Researcher: The target is a PilZ domain-containing protein from Bacillota. Which site are we considering?

Modeller: A face of its beta strands and the adjoining loops. Structures and binding outcomes here are all predictions, with no measurements behind them.

Researcher: The target sequence is: MTEYKQKRHDFRSDSSYLFLFRKLGEGQATEAHEWHRSSTLNLSAGGAAIFAGNEKLAPGDFIEFQLVIPGGPVFGIAQVVRILDSGGPSDAVGISLVSVAPRDRDRIARIVLADGLENRHGKHKKHRTE

The starting binder, a nanobody numbered sequentially along its chain, is: EVQLVESGGGLVQAGGSLGLSCSASGLDLSEDVNGWYRQAPGKQREFVARIFANGTINYADTVKGRFTISRDNAKNTVYLQMNSLKPEDTAVYYCSSLTVYLRSYWGQGTLVTVSS

The two are predicted to dock like this:
């Protein structure tokens, strides 16, 4: 129960999804940078928690991303909004999805809702392949 | 075909103001990250300002407080209002768009010259 934190506006899924990202640079095109492989800790239509891996991410940073969900990847841009300091891995961050196509935001919302309904029926969805 | 066309460049006195615009065809700017970059002679292209699909705005420190980016979705156009211009602002200014599919497009540039 996290009633003392400000409630988020979207439902969140605890299922882990493959998440690729790279920092959105300044002063240069970002297309040449390699993608860093990660996964979501949670996901909503407007945001996610992800592992930063070896990347040094700070609040205010922007990242390009690919989120792999059923039906194909979702591309977009996110902003790091917080470092997750739960006493666990120091490399997790919260992000806000600041640029995503409307149809893809709908796809995320439908998957998150479906995951919520399945969790209430005792099913647990883990990292998905294909 | 995607096309970005800048306009509004020219010669202006230091302390003056100039407005740039960038019209797009072949893509919907309202879903993209739209930005302005500039390149002074002998220097690398540098970031100036960008506006994200959700309206979040980001400025380079060197222009913060003097420049304003905005977007008119109905006209599919992004603007850069430049106030309190300095000779150091002299550059070719480029409009850019980073699509939701992470493709970058660039305009041809418009020259801004700030004289003392």
């Amino acid at each position: 129960m996290t009633e003392y934190k400000q409630k988020r506006h979207d439902f969140r899924s605890d299922s882990s999804y493959l998440f690729l990202f790279r920092k959105l640079g300044e002063g240069q095109a970002t297309e040449a940078h390699e993608w860093h492989r990660s996964s979501t800790l949670n996901l909503s239509a407007g945001g996610a928690a992800i592992f930063a891996g070896n990347e040094k991410l700070a609040p205010g940073d922007f990242i390009e991303f690919q989120l792999v969900i059923p039906g194909g990847p979702v591309f977009g841009i996110a902003q790091v909004v917080r470092i997750l300091d739960s006493g666990g891995p120091s490399d997790a961050v919260g992000i806000s999805l600041v640029s995503v196509a409307p149809r893809d935001r709908d796809r995320i919302a439908r998957i998150v809702l479906a995951d919520g309904l399945e969790n209430r029926h005792g099913k647990h969805k883990k990292h998905r392949t294909e | 075909e995607v096309q970005l066309v800048e306009s509004g460049g020219g010669l202006v006195q230091a302390g003056g103001s100039l407005g740039l615009s960038c019209s797009a065809s072949g893509l919907d700017l309202s879903e993209d990250v739209n930005g302005w970059y500039r390149q002074a002679p002998g220097k690398q292209r540098e970031f100036v300002a960008r506006i994200f699909a959700n309206g979040t705005i980001n400025y380079a420190d060197t222009v913060k407080g003097r420049f304003t980016i905005s977007r008119d979705n109905a006209k599919n156009t992004v603007y850069l209002q430049m106030n309190s211009l300095k000779p150091e602002d002299t550059a070719v200014y480029y409009c850019s768009s980073l699509t939701v599919y992470l493709r970058s497009y660039w305009g041809q540039g418009t020259l801004v010259t700030v004289s003392s």

Mutations are all in the binder. Does Phe52Arg gain or lose predicted affinity?

Modeller: It loses predicted affinity. Neither the start nor this CDR2 mutant has a reliable pose, so contacts cannot explain why. The start remains the best design so far.

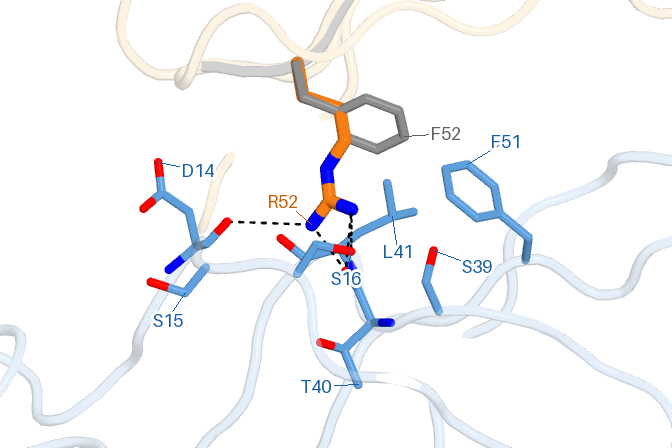
Phe52Arg near target Asp14, Ser39 and Phe51, with the old binder laid onto the new pose; old side chains are gray, new ones orange and target residues blue. Each close-up shows one of several predicted models, with close polar atoms joined by dashes; a bond that most other predictions lack is treated as absent in the text.

Researcher: Is modelled binding enhanced by Val100Trp?

Modeller: No, it is diminished. With this bulkier CDR3 residue the pose is still uncertain, leaving the cause unclear. Valine stays.

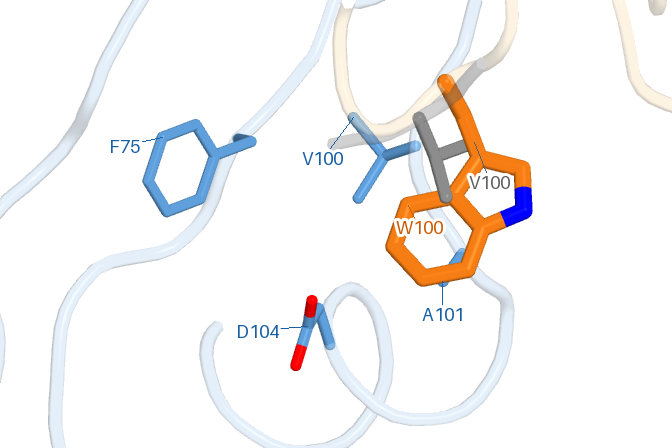
Val100Trp with target Phe75, Val100, Ala101 and Asp104.

Researcher: Tell me whether Asp28Thr + Asn58Asp + Leu98Arg affects binding.

Modeller: It seems to: predicted binding improves, and a credible pose emerges. Arg98 in CDR3 forms a salt bridge with target Glu64, despite lying near the like-charged target Arg22. Asp58 in CDR2 rests against target Phe62, close to the negative target Glu26, while Thr28 in CDR1 makes no consistent contact. The salt bridge may anchor the pose, but no mutation is isolated. All three carry forward.

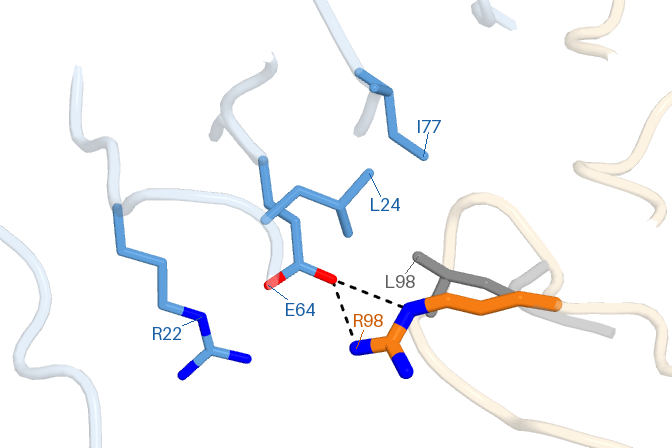
Leu98Arg with target Arg22, Leu24, Glu64 and Ile77.

Researcher: Does Leu102Tyr give the target a stronger predicted partner?

Modeller: Yes, a stronger one in the model. Leu102 in CDR3 lies against target Trp35 and Glu64. Tyrosine keeps those contacts, reaches target Gly76 and hydrogen-bonds to the backbone of target Phe65 and Gly76, which plausibly explains the gain here. It is kept.

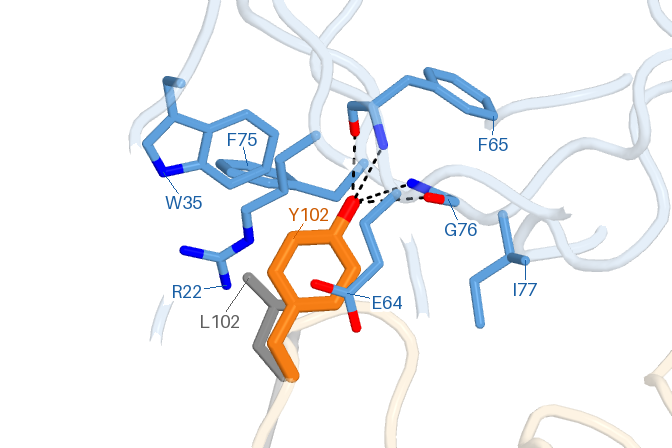
Leu102Tyr with target Trp35, Glu64, Phe65 and Gly76.

Researcher: Does Arg50Val + Tyr101Met improve modelled binding, or is it a liability?

Modeller: It's a large predicted liability, and the pose becomes unreliable. Arg50 in CDR2 hydrogen-bonds to the backbone of target Gly25, which a valine side chain cannot do. Tyr101 in CDR3 meets target Phe75, and methionine gives up that aromatic pairing. Either could be responsible, and neither is kept.

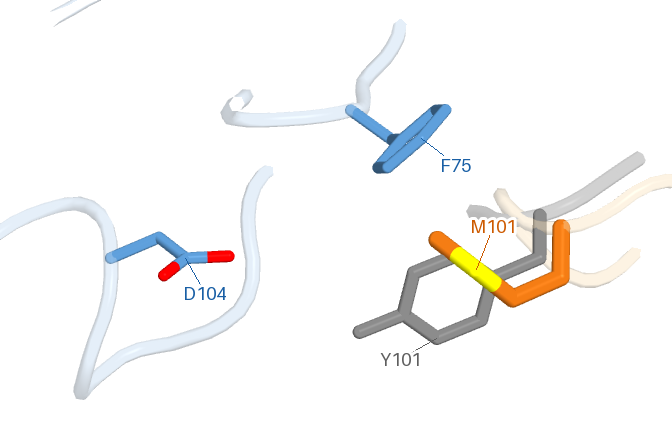
Tyr101Met with target Phe75 and Asp104, the mutant laid onto the earlier pose.

Researcher: Does Phe52Tyr + Tyr101Arg gain or lose predicted affinity?

Modeller: It loses a great deal in the prediction, along with any dependable pose. Phe52 nestles among target Leu24, Phe62, Ile77 and Val98, a hydrophobic patch where a hydroxyl may lack room or a partner. Arg101 also puts a charge where a ring meets target Phe75. Both are dropped.

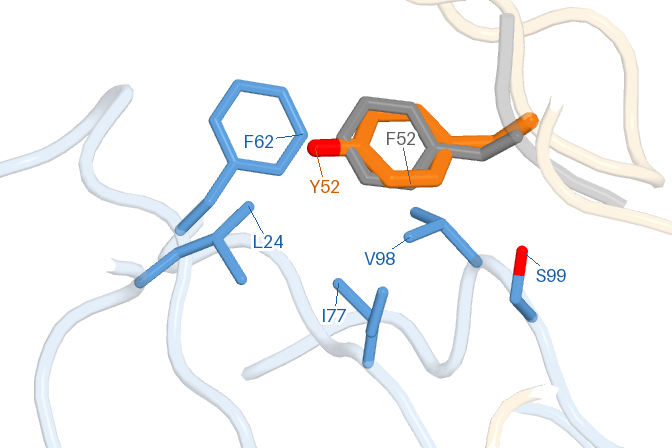
Phe52Tyr with target Leu24, Phe62, Ile77 and Val98.

Researcher: Is computed binding enhanced by Arg50Ser + Thr56Ala + Tyr102Phe?

Modeller: No, it is greatly diminished, with no convincing pose. Serine is probably too short to reach target Gly25, alanine trims the CDR2 side chain touching target Phe62, and phenylalanine lacks Tyr102's hydrogen-bonding hydroxyl. These effects cannot be separated, and the mutant is set aside.

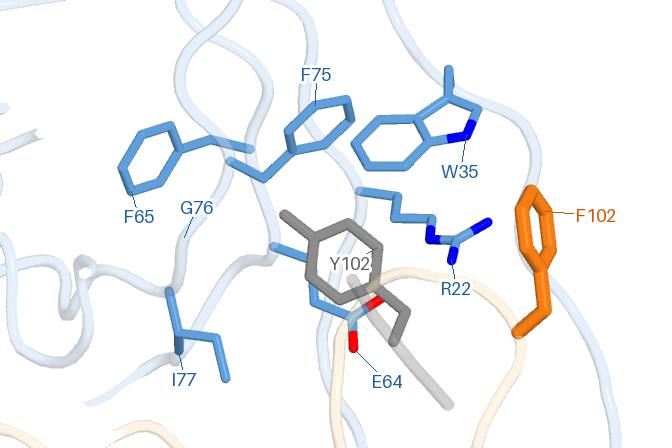
Tyr102Phe with target Trp35, Glu64, Phe65 and Gly76, the mutant laid onto the earlier pose.

Researcher: Tell me whether Asn54Leu + Thr56Ile affects binding.

Modeller: It seems to: predicted binding weakens sharply and the pose is no longer trustworthy. Asn54 in CDR2 lies against target Val98, and their backbones hydrogen-bond; Thr56 touches target Phe62. Hydrophobic replacements might seem to suit those neighbours, but the small polar originals may support the loop's shape. They stay.

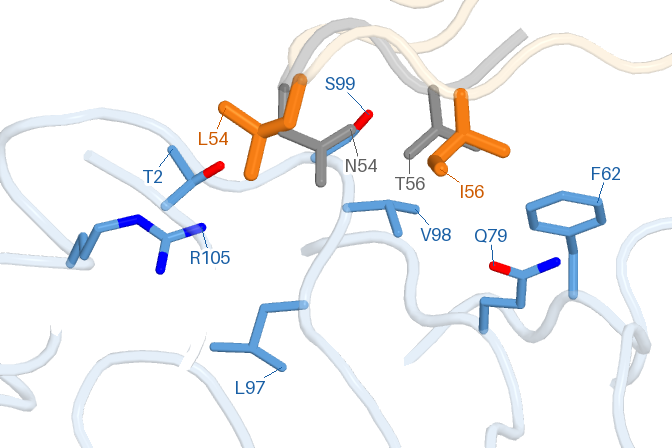
Asn54Leu + Thr56Ile with target Phe62, Gln79 and Val98.

Researcher: Does Asp58Ser + Tyr101Trp make a stronger predicted partner?

Modeller: No, a much weaker one in the model, without a settled pose. Serine removes a negative charge near target Glu26 but offers target Phe62 less surface, while tryptophan may be too bulky beside target Phe75. The cause is unresolved, and both are discarded.

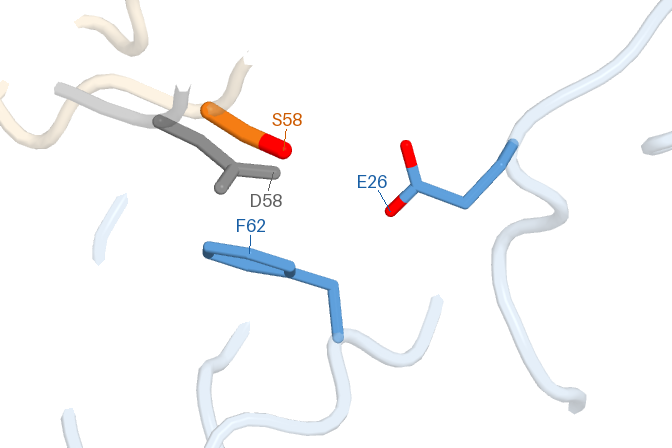
Asp58Ser with target Glu26 and Phe62.

Researcher: Does Phe52Tyr + Arg98Leu improve modelled binding, or is it a liability?

Modeller: It's a severe predicted liability, again with an uncertain pose. Leucine cannot form the salt bridge to target Glu64, and tyrosine brings a hydroxyl to the hydrophobic patch. Either may matter, so Phe52 and Arg98 remain.

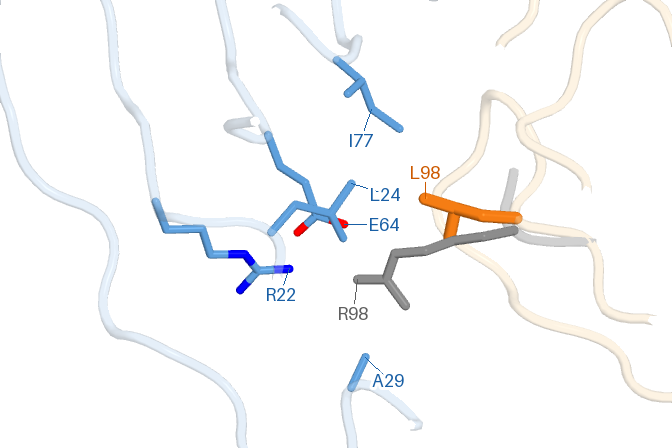
Arg98Leu with target Arg22, Leu24 and Glu64, the mutant laid onto the earlier pose.

Researcher: Does Glu31Asp + Ala53Gly gain or lose predicted affinity?

Modeller: It gains predicted affinity. The binder's Glu31 in CDR1 only grazes target Pro102, whereas the shorter aspartate sits against it. Gly53 in CDR2 gives up alanine's packing against target Ser99 but keeps the backbone's hydrogen bonds to target Val98 and Ser99. Smaller side chains may let these loops settle closer, though the credit cannot be divided. Both join the best design so far.

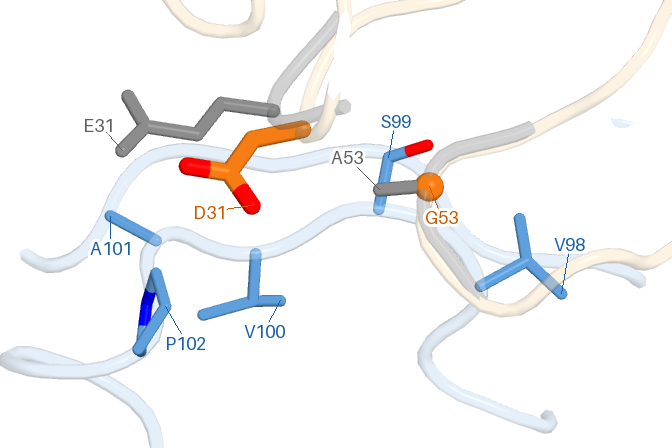
Glu31Asp + Ala53Gly with target Val98, Ser99 and Pro102.

Researcher: Is modelled binding enhanced by Phe52Tyr + Gly53Leu?

Modeller: No, it falls steeply, and no reliable pose remains. Leucine could crowd the close backbone approach to target Val98 and Ser99. Phe52Tyr has now appeared in three poorly scoring mutants, which is suggestive, but never alone. Neither is adopted.

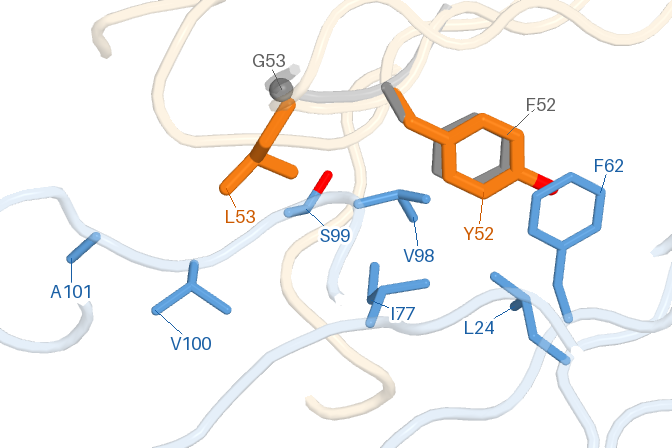
Phe52Tyr + Gly53Leu with target Phe62, Ile77, Val98 and Ser99, the mutant laid onto the earlier pose.

Researcher: Tell me whether Val33Leu affects binding.

Modeller: It doesn't appear to: predicted binding is about the same. Both residues at this CDR1 position touch target Ile77, which seems to accept either aliphatic shape. The best design so far retains valine.

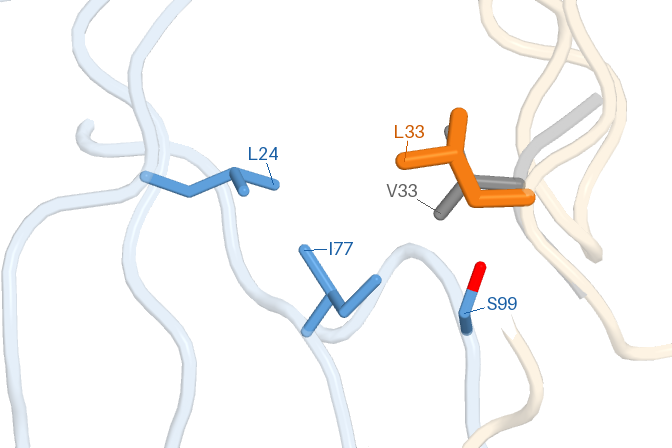
Val33Leu with target Leu24, Ile77 and Ser99.

Researcher: Does Asn54Val + Tyr101Trp make a stronger predicted partner?

Modeller: No, a far weaker one in the model, although a pose survives. Val54 preserves the packing and backbone bond with target Val98, and Trp101 still meets target Phe75. Binder Arg50 and Phe52 even gain contact with target Leu24. However, Tyr102 loses its hydrogen bonds to target Phe65 and Gly76 and its packing against the latter. The cost may therefore arise beside the mutated positions. Both mutations are dropped.

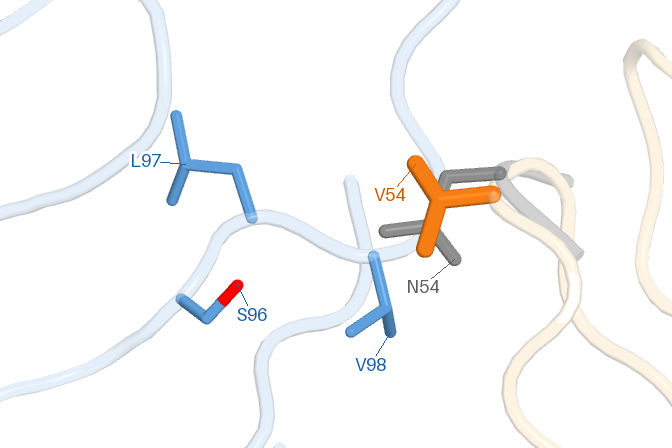
Asn54Val with target Ser96, Leu97 and Val98.

Researcher: Does Phe52Val improve modelled binding, or is it a liability?

Modeller: It's a major predicted liability, leaving the pose in doubt, and here one mutation is responsible. Valine is hydrophobic but probably too small to span target Phe62, Ile77 and Val98 as the ring does. Phe52 stays.

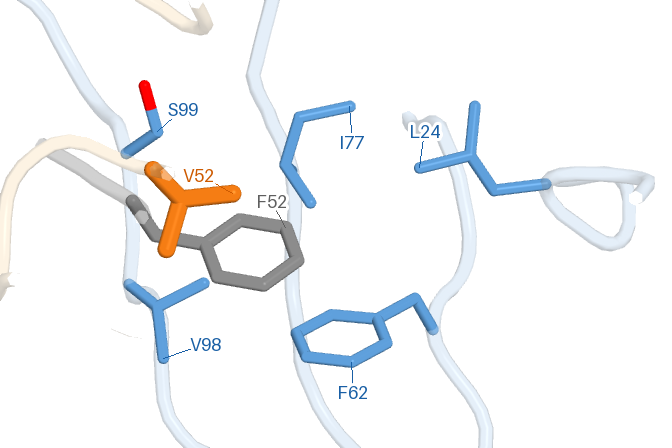
Phe52Val with target Leu24, Phe62, Ile77 and Val98.

Researcher: Does Val33Leu + Tyr102Leu gain or lose predicted affinity?

Modeller: It gains predicted affinity, and both carry forward. Leu33 still touches target Ile77. Leu102 keeps contact with target Trp35, Glu64 and Phe75, but gives up the hydrogen bonds and the packing against target Gly76. Meanwhile, binder Phe52 picks up target Leu24, binder Val100 reaches target Val100 and Ala101, and binder Tyr101 slips away from target Phe75.

Val33Leu alone is neutral, and tyrosine outperforms leucine at 102 in an earlier background. The preference therefore seems to depend on surrounding residues, perhaps through how CDR3 settles.

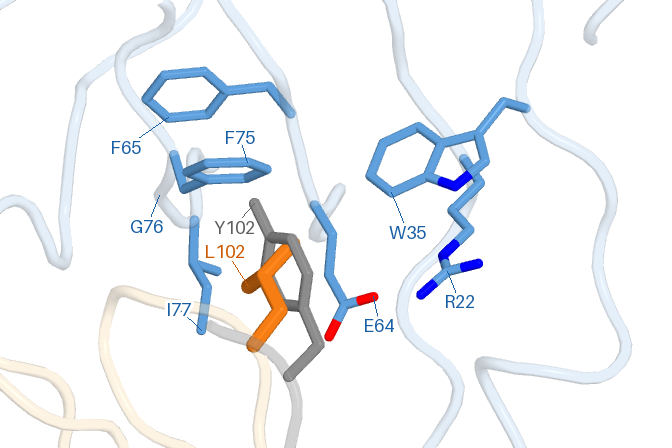
Tyr102Leu with target Trp35, Glu64, Phe65, Phe75 and Gly76.

Researcher: Is computed binding enhanced by Asp32Asn + Arg98Leu?

Modeller: No, it is greatly diminished. Position 32 in CDR1 just brushes target Ser99 either way. Arg98 now forms salt bridges with target Glu31 and Glu64; leucine trades these for packing against target Glu64 and Ile77, and binder Asp58 loses touch with target Phe62. The missing charge pairing is the likeliest cause, though it is not isolated. Neither mutation is kept.

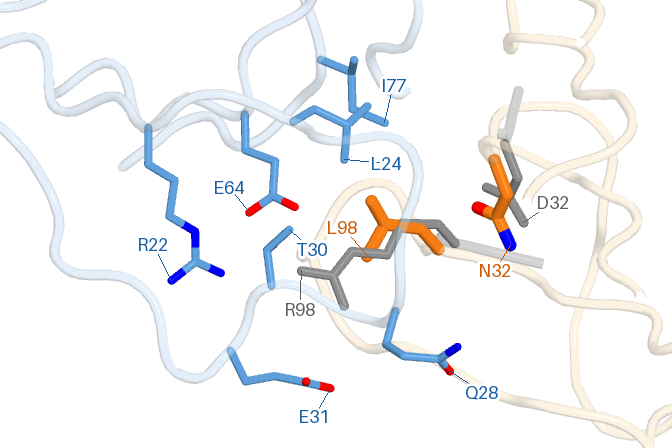
Asp32Asn + Arg98Leu with target Arg22, Glu31, Glu64 and Ile77.

Researcher: Tell me whether Phe52Leu + Thr56Asn + Tyr101Ile affects binding.

Modeller: It seems to: predicted binding weakens greatly, with no dependable pose. Leucine removes the ring from the hydrophobic patch, and asparagine alters the contact with target Phe62. Tyr101 only skims target Phe75, Ala101 and Asp104, so I suspect the CDR2 changes more, without proof. All are set aside.

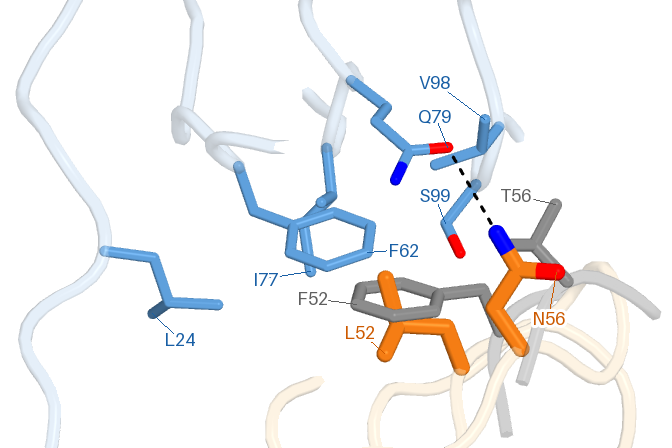
Phe52Leu + Thr56Asn with target Leu24, Phe62, Ile77 and Val98.

Researcher: Which design is best overall?

Modeller: The one carrying Asp28Thr + Glu31Asp + Val33Leu + Ala53Gly + Asn58Asp + Leu98Arg. It is predicted to bind far better than the start, with a confidently modelled interface.

Its sequence is: EVQLVESGGGLVQAGGSLGLSCSASGLTLSDDLNGWYRQAPGKQREFVARIFGNGTIDYADTVKGRFTISRDNAKNTVYLQMNSLKPEDTAVYYCSSRTVYLRSYWGQGTLVTVSS

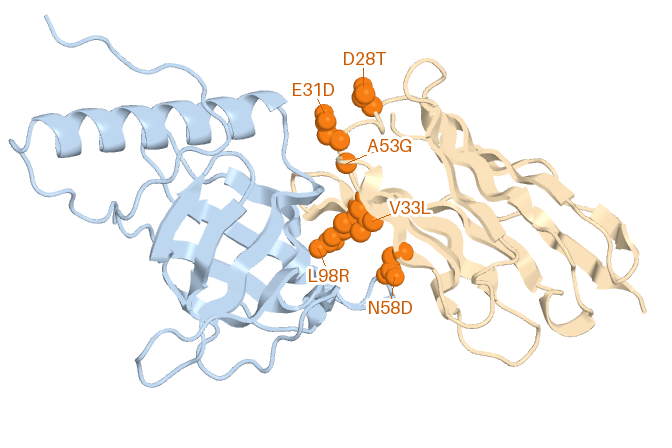
The final complex, with the target pale blue, the binder pale orange and side chains differing from the start as orange spheres.

Researcher: What does this target want from a binder?

Modeller: The predictions favor phenylalanine at binder position 52, covering target Leu24, Phe62, Ile77 and Val98. Beside it, they favor Gly53 and Asn54, whose backbones pair with target Val98, and Thr56 and Asp58 against target Phe62. They also favor Arg98 facing target Glu31 and Glu64, and Arg50 reaching the backbone of target Gly25. The binder's framework contributes too, with Tyr37 and Phe47 at target Glu26 and Trp106 at target Gln28.

Around that core, binder Asp31 suits target Pro102, an aliphatic residue at 33 suits target Ile77, and Val100 meets the target's Ser99 to Ala101 stretch. Position 102 takes leucine or tyrosine against target Trp35, depending on context, with leucine alongside Leu33 in the best design.

The predictions most clearly disfavor shrinking Phe52 to valine. On evidence from combined mutations, they also argue against a hydroxyl at 52, bulky hydrophobic residues at 53, 54 or 56, replacing Tyr101, and losing either arginine.